Target, a DNA-binding protein from Pseudomonadaceae: MIRERIVAIWEYKKLTAKKLEELSGIDREKWYALRKGGRRANEDDISSIVKIHPEYALWLASGQIAPECGQTSPDYDEANRNLTSPSVG

Starting design, a 93-residue minibinder: SKALIAELRANITAFTAKVILAILEKAKEDISDKEFRRKSRAIIQKDADQTEAELVKLFRGHPTMIGKAYATLKLLKKLLEVFIEELVKFRNQ

Computed backbone of the complex, before any changes:
Amino acid sequence: MIRERIVAIWEYKKLTAKKLEELSGIDREKWYALRKGGRRANEDDISSIVKIHPEYALWLASGQIAPECGQTSPDYDEANRNLTSPSVG
Amino acid sequence: SKALIAELRANITAFTAKVILAILEKAKEDISDKEFRRKSRAIIQKDADQTEAELVKLFRGHPTMIGKAYATLKLLKKLLEVFIEELVKFRNQ
């Protein structure tokens, strides 16, 4: 669901609740509650993540990706990290 | 070409983010579900038409890229309909 997709983006990008507060203006305590499942995601949470990581906008909204068009997911990017990155070492 | 693929990716990302943000703002308004759907679909159609026109111009002389742009926008419009219905659920909770 959308909350779980927000948490997945958060974890993959290694964001902190402090950083999310800085980027979104949404209080870090609300981000903590969202991660714990203590509240549902709302429109402002979704908008904030779309602004920070527009590459995940489609996946966040629909659960679908279009990688050939730059719309990916955390799982897609993780699976393709070693195939598209020269950092194998 | 690598440059044209990069342009497609940038334009699709901008379109997708812009439309989702606009629909999310519409979802906050005190309007009926029917009016929300109608206005959200109008946002999708207007921005898709603008993006299509920009991509057709950018990909002049490249019919394969124009075809890819059309197919992508058609798919995104369908997926954004799913998003509209997810937001109807949010608005009613």

The binder's first helix lies across a mostly helical target surface from E43 to A61 and reaches the target loop from P67 to Q71. Its third helix runs alongside, meeting target I46, L58 and A61, among others. Every structure and binding effect described here is predicted by computation, not measured. Each mutant is compared with its parent, the best design so far.

## R9S+T13S

What do two serines, R9S+T13S, do beside the target loop? They are predicted to weaken binding. Both form hydrogen bonds to the loop's backbone, but position 9 gives up its bond to target P67, and position 13 loses contact with target P54. Either edit could be responsible.

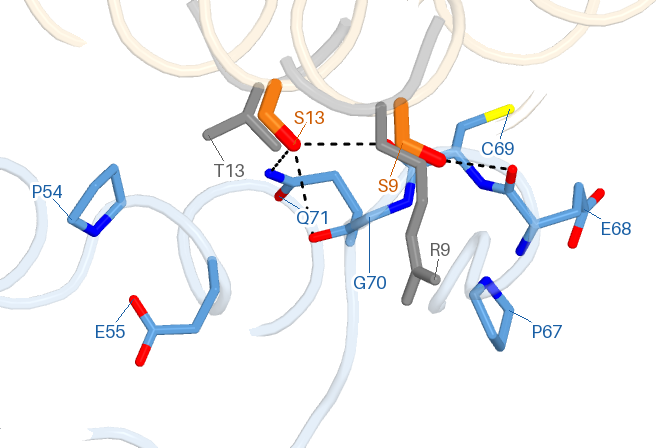
R9S+T13S near target P54 and P67 to Q71, with old side chains gray, new ones orange and target residues blue. Each close-up shows one of several predicted models, with close polar atoms joined by dashes; the text counts only contacts that most of the models share.

## L21A

How does the binder fare with L21A? It becomes a far poorer predicted binder. Leucine in the first helix rests against target S47, V50 and K51, whereas alanine only grazes S47. A methyl group is probably too short to cover this patch.

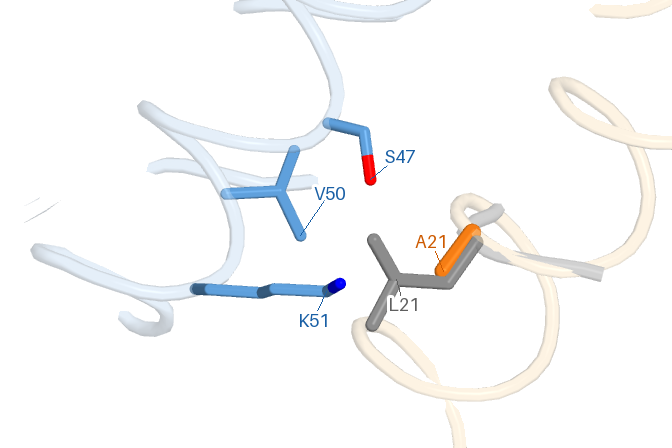
L21A opposite target S47, V50 and K51.

## T13Y

What happens when T13Y introduces an aromatic ring? This is expected to reduce affinity sharply. Threonine touches target P54 and hydrogen-bonds to target Q71; tyrosine keeps P54 and reaches target E55, but loses the bond. Binder R9 also loses its packing against target C69 and G70, suggesting that the ring disturbs the fit nearby.

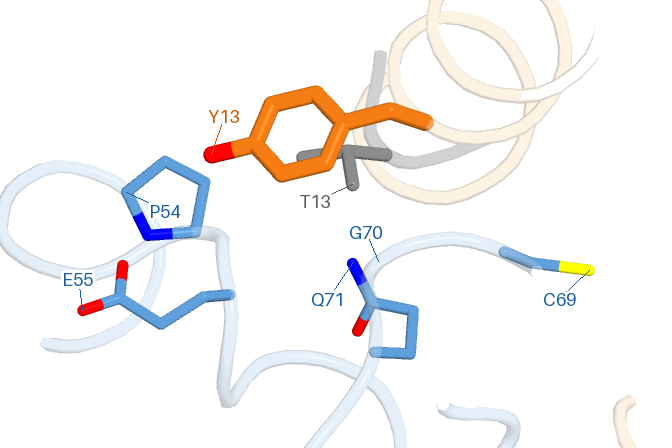
T13Y among target P54, E55 and Q71.

## A17T

And A17T, one turn along the helix? It is predicted to strengthen binding, and this mutant becomes the parent. Alanine scarcely reaches target V50, P54 and A57, while threonine settles against V50 and P54. Its branched side chain likely fills space that alanine leaves open.

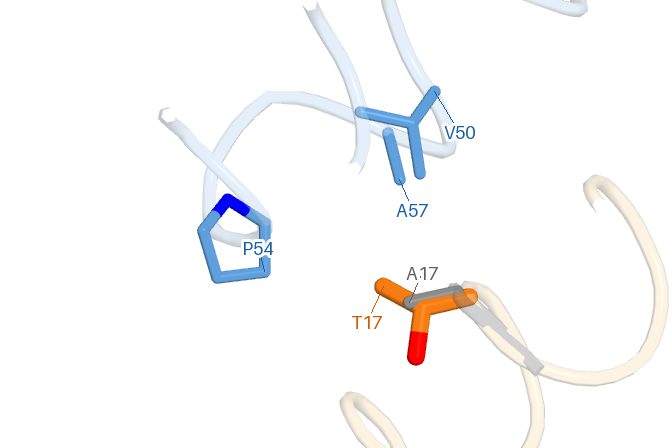
A17T facing target V50, P54 and A57.

## L21D+L79I

What comes of editing both contact helices with L21D+L79I? The predicted effect is negative. Aspartate hydrogen-bonds to target S47 but abandons V50 and K51, while isoleucine keeps target L58 and Q64 and loses S62. Lost nonpolar cover at position 21 would agree with L21A, though the pair does not isolate it.

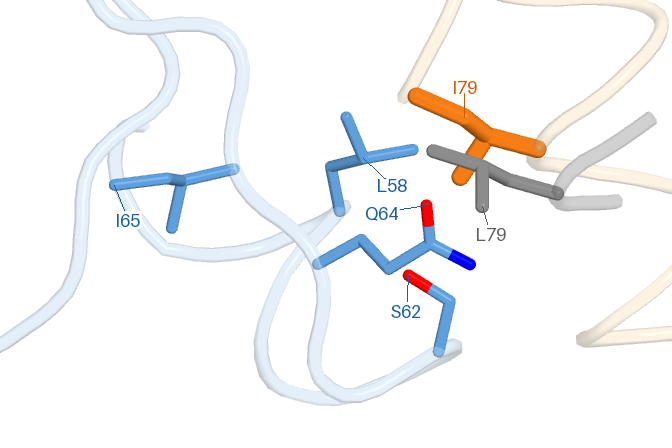
L79I beside target L58, S62 and Q64.

## I20E+L24R

How does the middle of the first helix respond to the charges of I20E+L24R? Binding is predicted to weaken greatly, and the complex cannot be modelled reliably. In the parent, I20 meets target A57 and A61, and L24 meets target E43, I46 and S47. Burying charges there is plausibly costly, but the new contacts are unknown.

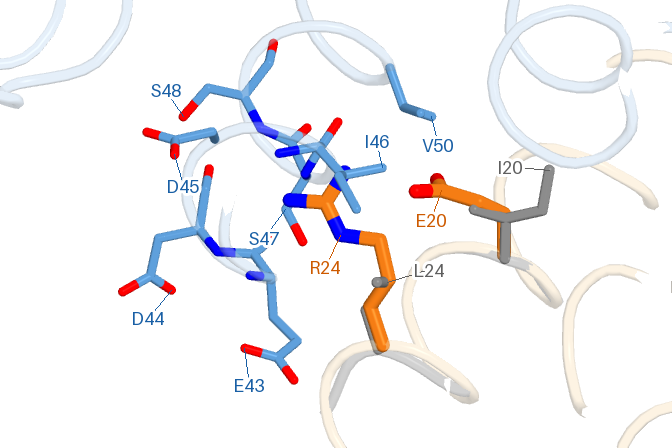
I20E+L24R laid onto the parent's pose, with target E43, I46, S47 and V50.

## R9K+L24V

What if the chemistry is conserved, as in R9K+L24V? Predicted affinity stays about level, so the parent is kept. Lysine loses arginine's hydrogen bond to the backbone of target E68 but still lies along the loop. Valine retains target E43 and I46 while losing S47, and new contacts from binder F83 and F90 may compensate.

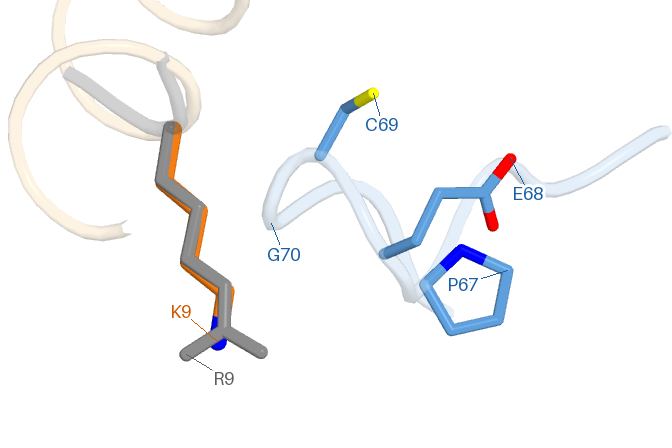
R9K along target P67 to G70.

## T17L+L79W

Which way does the added bulk of T17L+L79W move things? This mutant is a poorer predicted binder. Leucine holds target V50 but loses P54, and tryptophan keeps target L58 and Q64 but loses S62. Neither larger side chain finds a new partner, and their separate costs are unresolved.

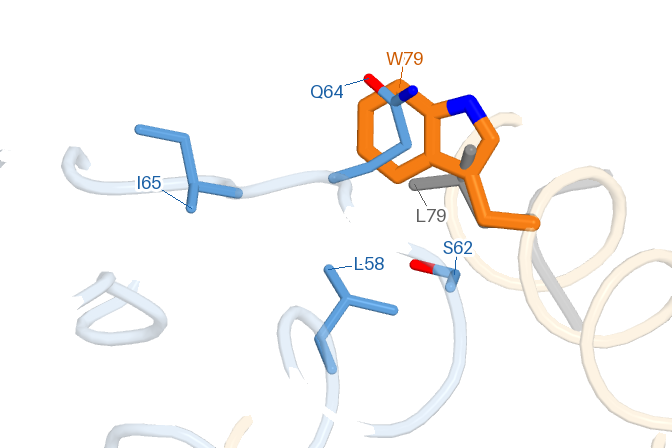
L79W next to target L58, S62 and Q64.

## T17K+K28R

What about two basic side chains, T17K+K28R? The predicted effect is neutral. Lysine preserves threonine's contacts with target V50 and P54, presumably through its hydrocarbon stem. Arginine, like the lysine it replaces, touches target E43 and forms a salt bridge with target D44.

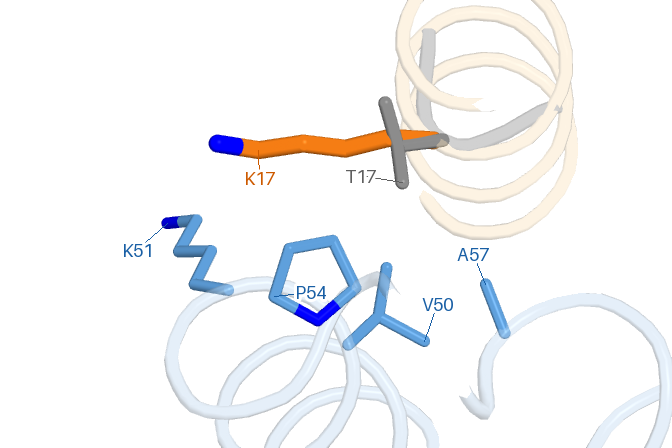
T17K by target V50, K51 and P54.

## L79P

What does L79P do inside the third helix? Predicted binding hardly changes. Proline still meets target L58 and Q64, and although it loses S62, that contact appears dispensable. Proline usually strains a helix, and the contacts do not explain why it is tolerated here.

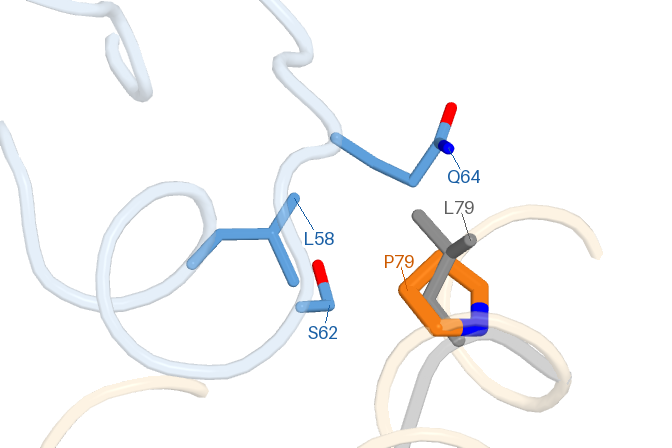
L79P with target L58, S62 and Q64.

## F90Y

Does the hydroxyl added by F90Y matter, late in the third helix? Expected affinity is much the same. Phenylalanine lies against target A41, N42, E43 and I46; tyrosine instead engages target R40 and A41, with hydrogen bonds to both. Binder Q93 loses its hold on R40, so gains and losses may cancel.

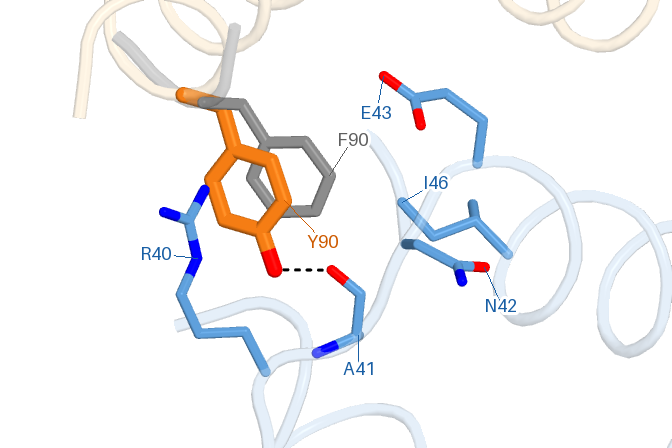
F90Y near target R40 to E43 and I46.

## I20F+A27K

How do a ring and a charge combine in I20F+A27K? The predicted effect is strongly negative. Lysine adds a salt bridge to target E43, while phenylalanine keeps target A57 and trades A61 for L58. The binder shifts, separating its T13 from target P54 and its L8 and R9 from target C69. Crowding by the ring is a plausible cause, though neither edit is tested alone.

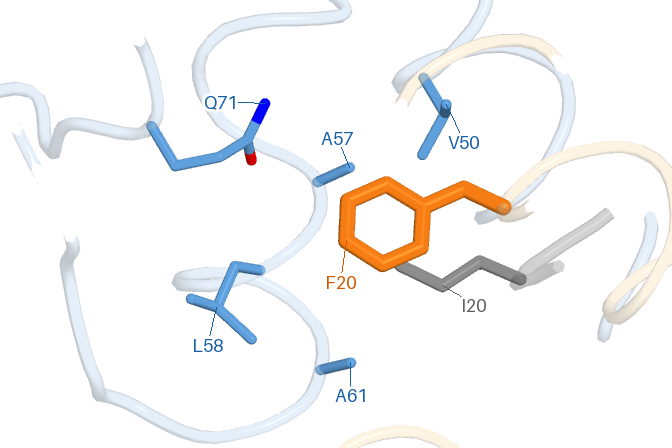
I20F among target A57, L58 and A61.

## T13Y+A27V

How does tyrosine behave with a partner edit, in T13Y+A27V? The result is a much poorer predicted binder. Tyrosine again exchanges the bond to target Q71 for contact with target E55, and valine only brushes target E43, which alanine contacts. The earlier single edit points to T13Y as the likely main cause.

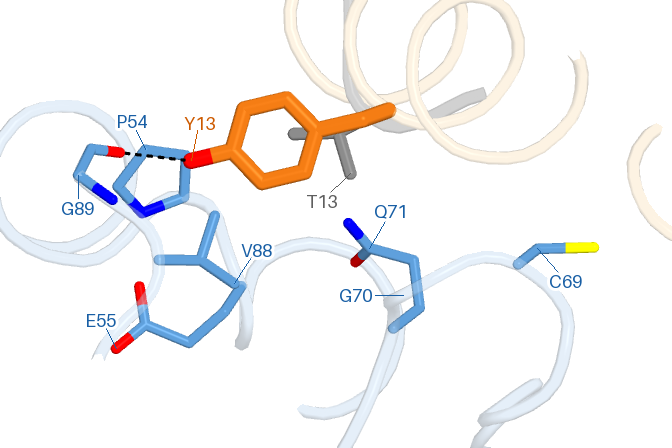
T13Y beside target P54, E55 and C69 to Q71.

## T13M+Q93D

What of a flexible side chain and an acidic final residue, T13M+Q93D? Together they are expected to reduce affinity substantially. Aspartate replaces glutamine's hydrogen bond to target R40 with a salt bridge. Methionine, like tyrosine, reaches target E55 and loses Q71, which suggests that position 13 needs a small polar group.

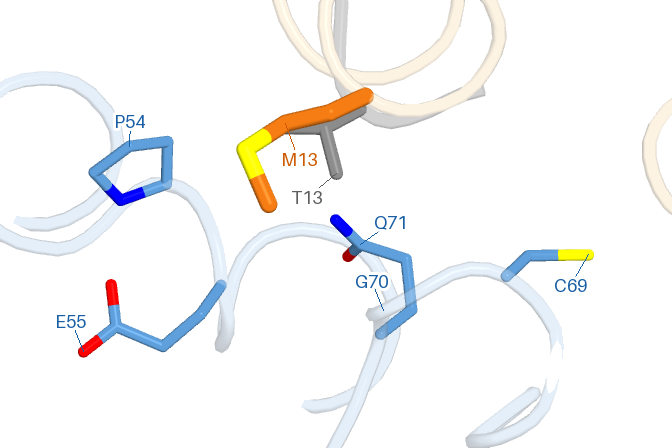
T13M near target P54, E55 and Q71.

## L21H

Where does L21H leave the design? It is about as good a predicted binder as the parent, which stays in place. Histidine keeps leucine's contacts with target S47, V50 and K51 and adds a hydrogen bond to S47. Alanine and aspartate both fail to span this patch, so coverage seems to matter more than strict hydrophobicity.

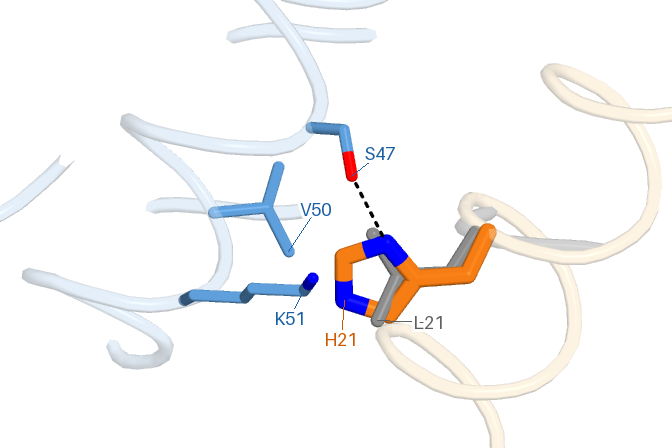
L21H facing target S47, V50 and K51.

## I12L+F83V

What follows from two nonpolar swaps, I12L+F83V? They are expected to enhance affinity, and both join A17T in the new parent. Position 12 still touches target C69, and position 83 target A61. Elsewhere, binder T13 gains hydrogen bonds to the backbone of target C69 and G70, and binder L75 reaches target E68, while binder L8, R9 and T16 lose contacts. A better seating against the loop may explain the gain, but neither edit can take sole credit.

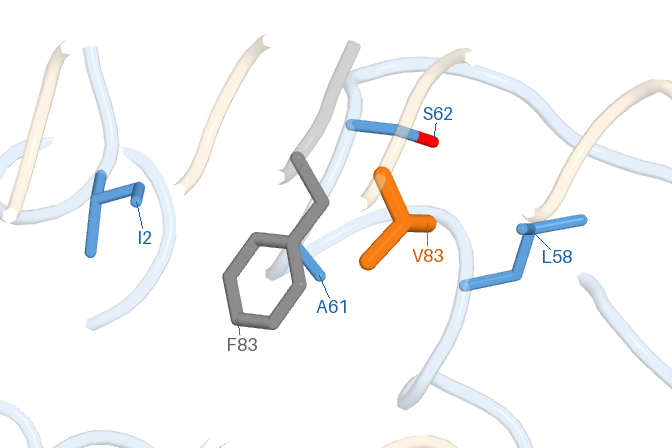
F83V with target I2, L58, A61 and S62.

## L76I

Does moving a branch point with L76I make a difference? Predicted binding is essentially unchanged, and the edit is not carried forward. Isoleucine in the third helix keeps target C69 and adds L58, and binder T72 reaches target E68. Extra contacts need not improve the prediction.

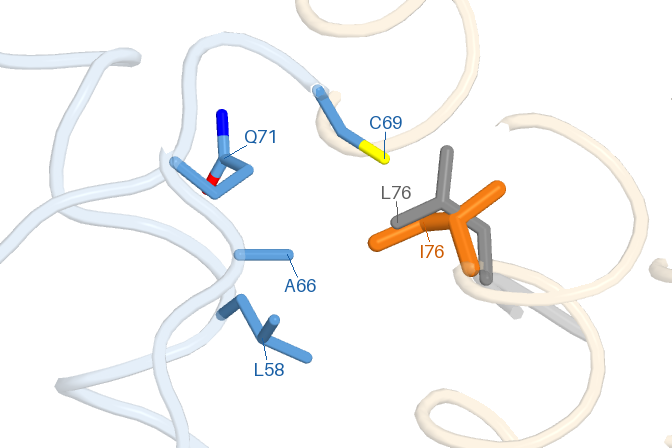
L76I near target L58 and C69.

## The design and its target

The best design overall carries I12L+A17T+F83V and is a far better predicted binder than the start, with a confidently modelled interface.

Its sequence: SKALIAELRANLTAFTTKVILAILEKAKEDISDKEFRRKSRAIIQKDADQTEAELVKLFRGHPTMIGKAYATLKLLKKLLEVVIEELVKFRNQ

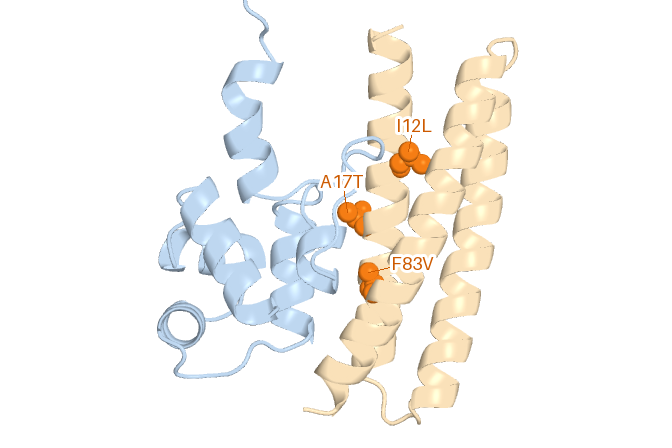
The final complex, with the target pale blue, the binder pale orange and the side chains of I12L+A17T+F83V as orange spheres.

The predictions favor an interface carried mainly by the binder's first helix. At position 13 they prefer threonine, small enough to sit by target P54 while hydrogen-bonding to target Q71 and the loop backbone. Position 17 should reach both target V50 and P54, as threonine does. Position 21 should span target S47, V50 and K51, with either leucine or histidine. Medium aliphatic side chains suit positions 20 and 24, and a basic residue at 28 maintains the salt bridge to target D44.

Leucine at binder position 12 and valine at 83 are favored as a pair, while third-helix positions 76, 79 and 90 allow some variation. The predictions argue against bulk at 13 and truncation at 21. Less certainly, because the evidence comes from paired edits, they also disfavor aspartate at 21, a ring at 20, charges at both 20 and 24, and leucine at 17 with tryptophan at 79.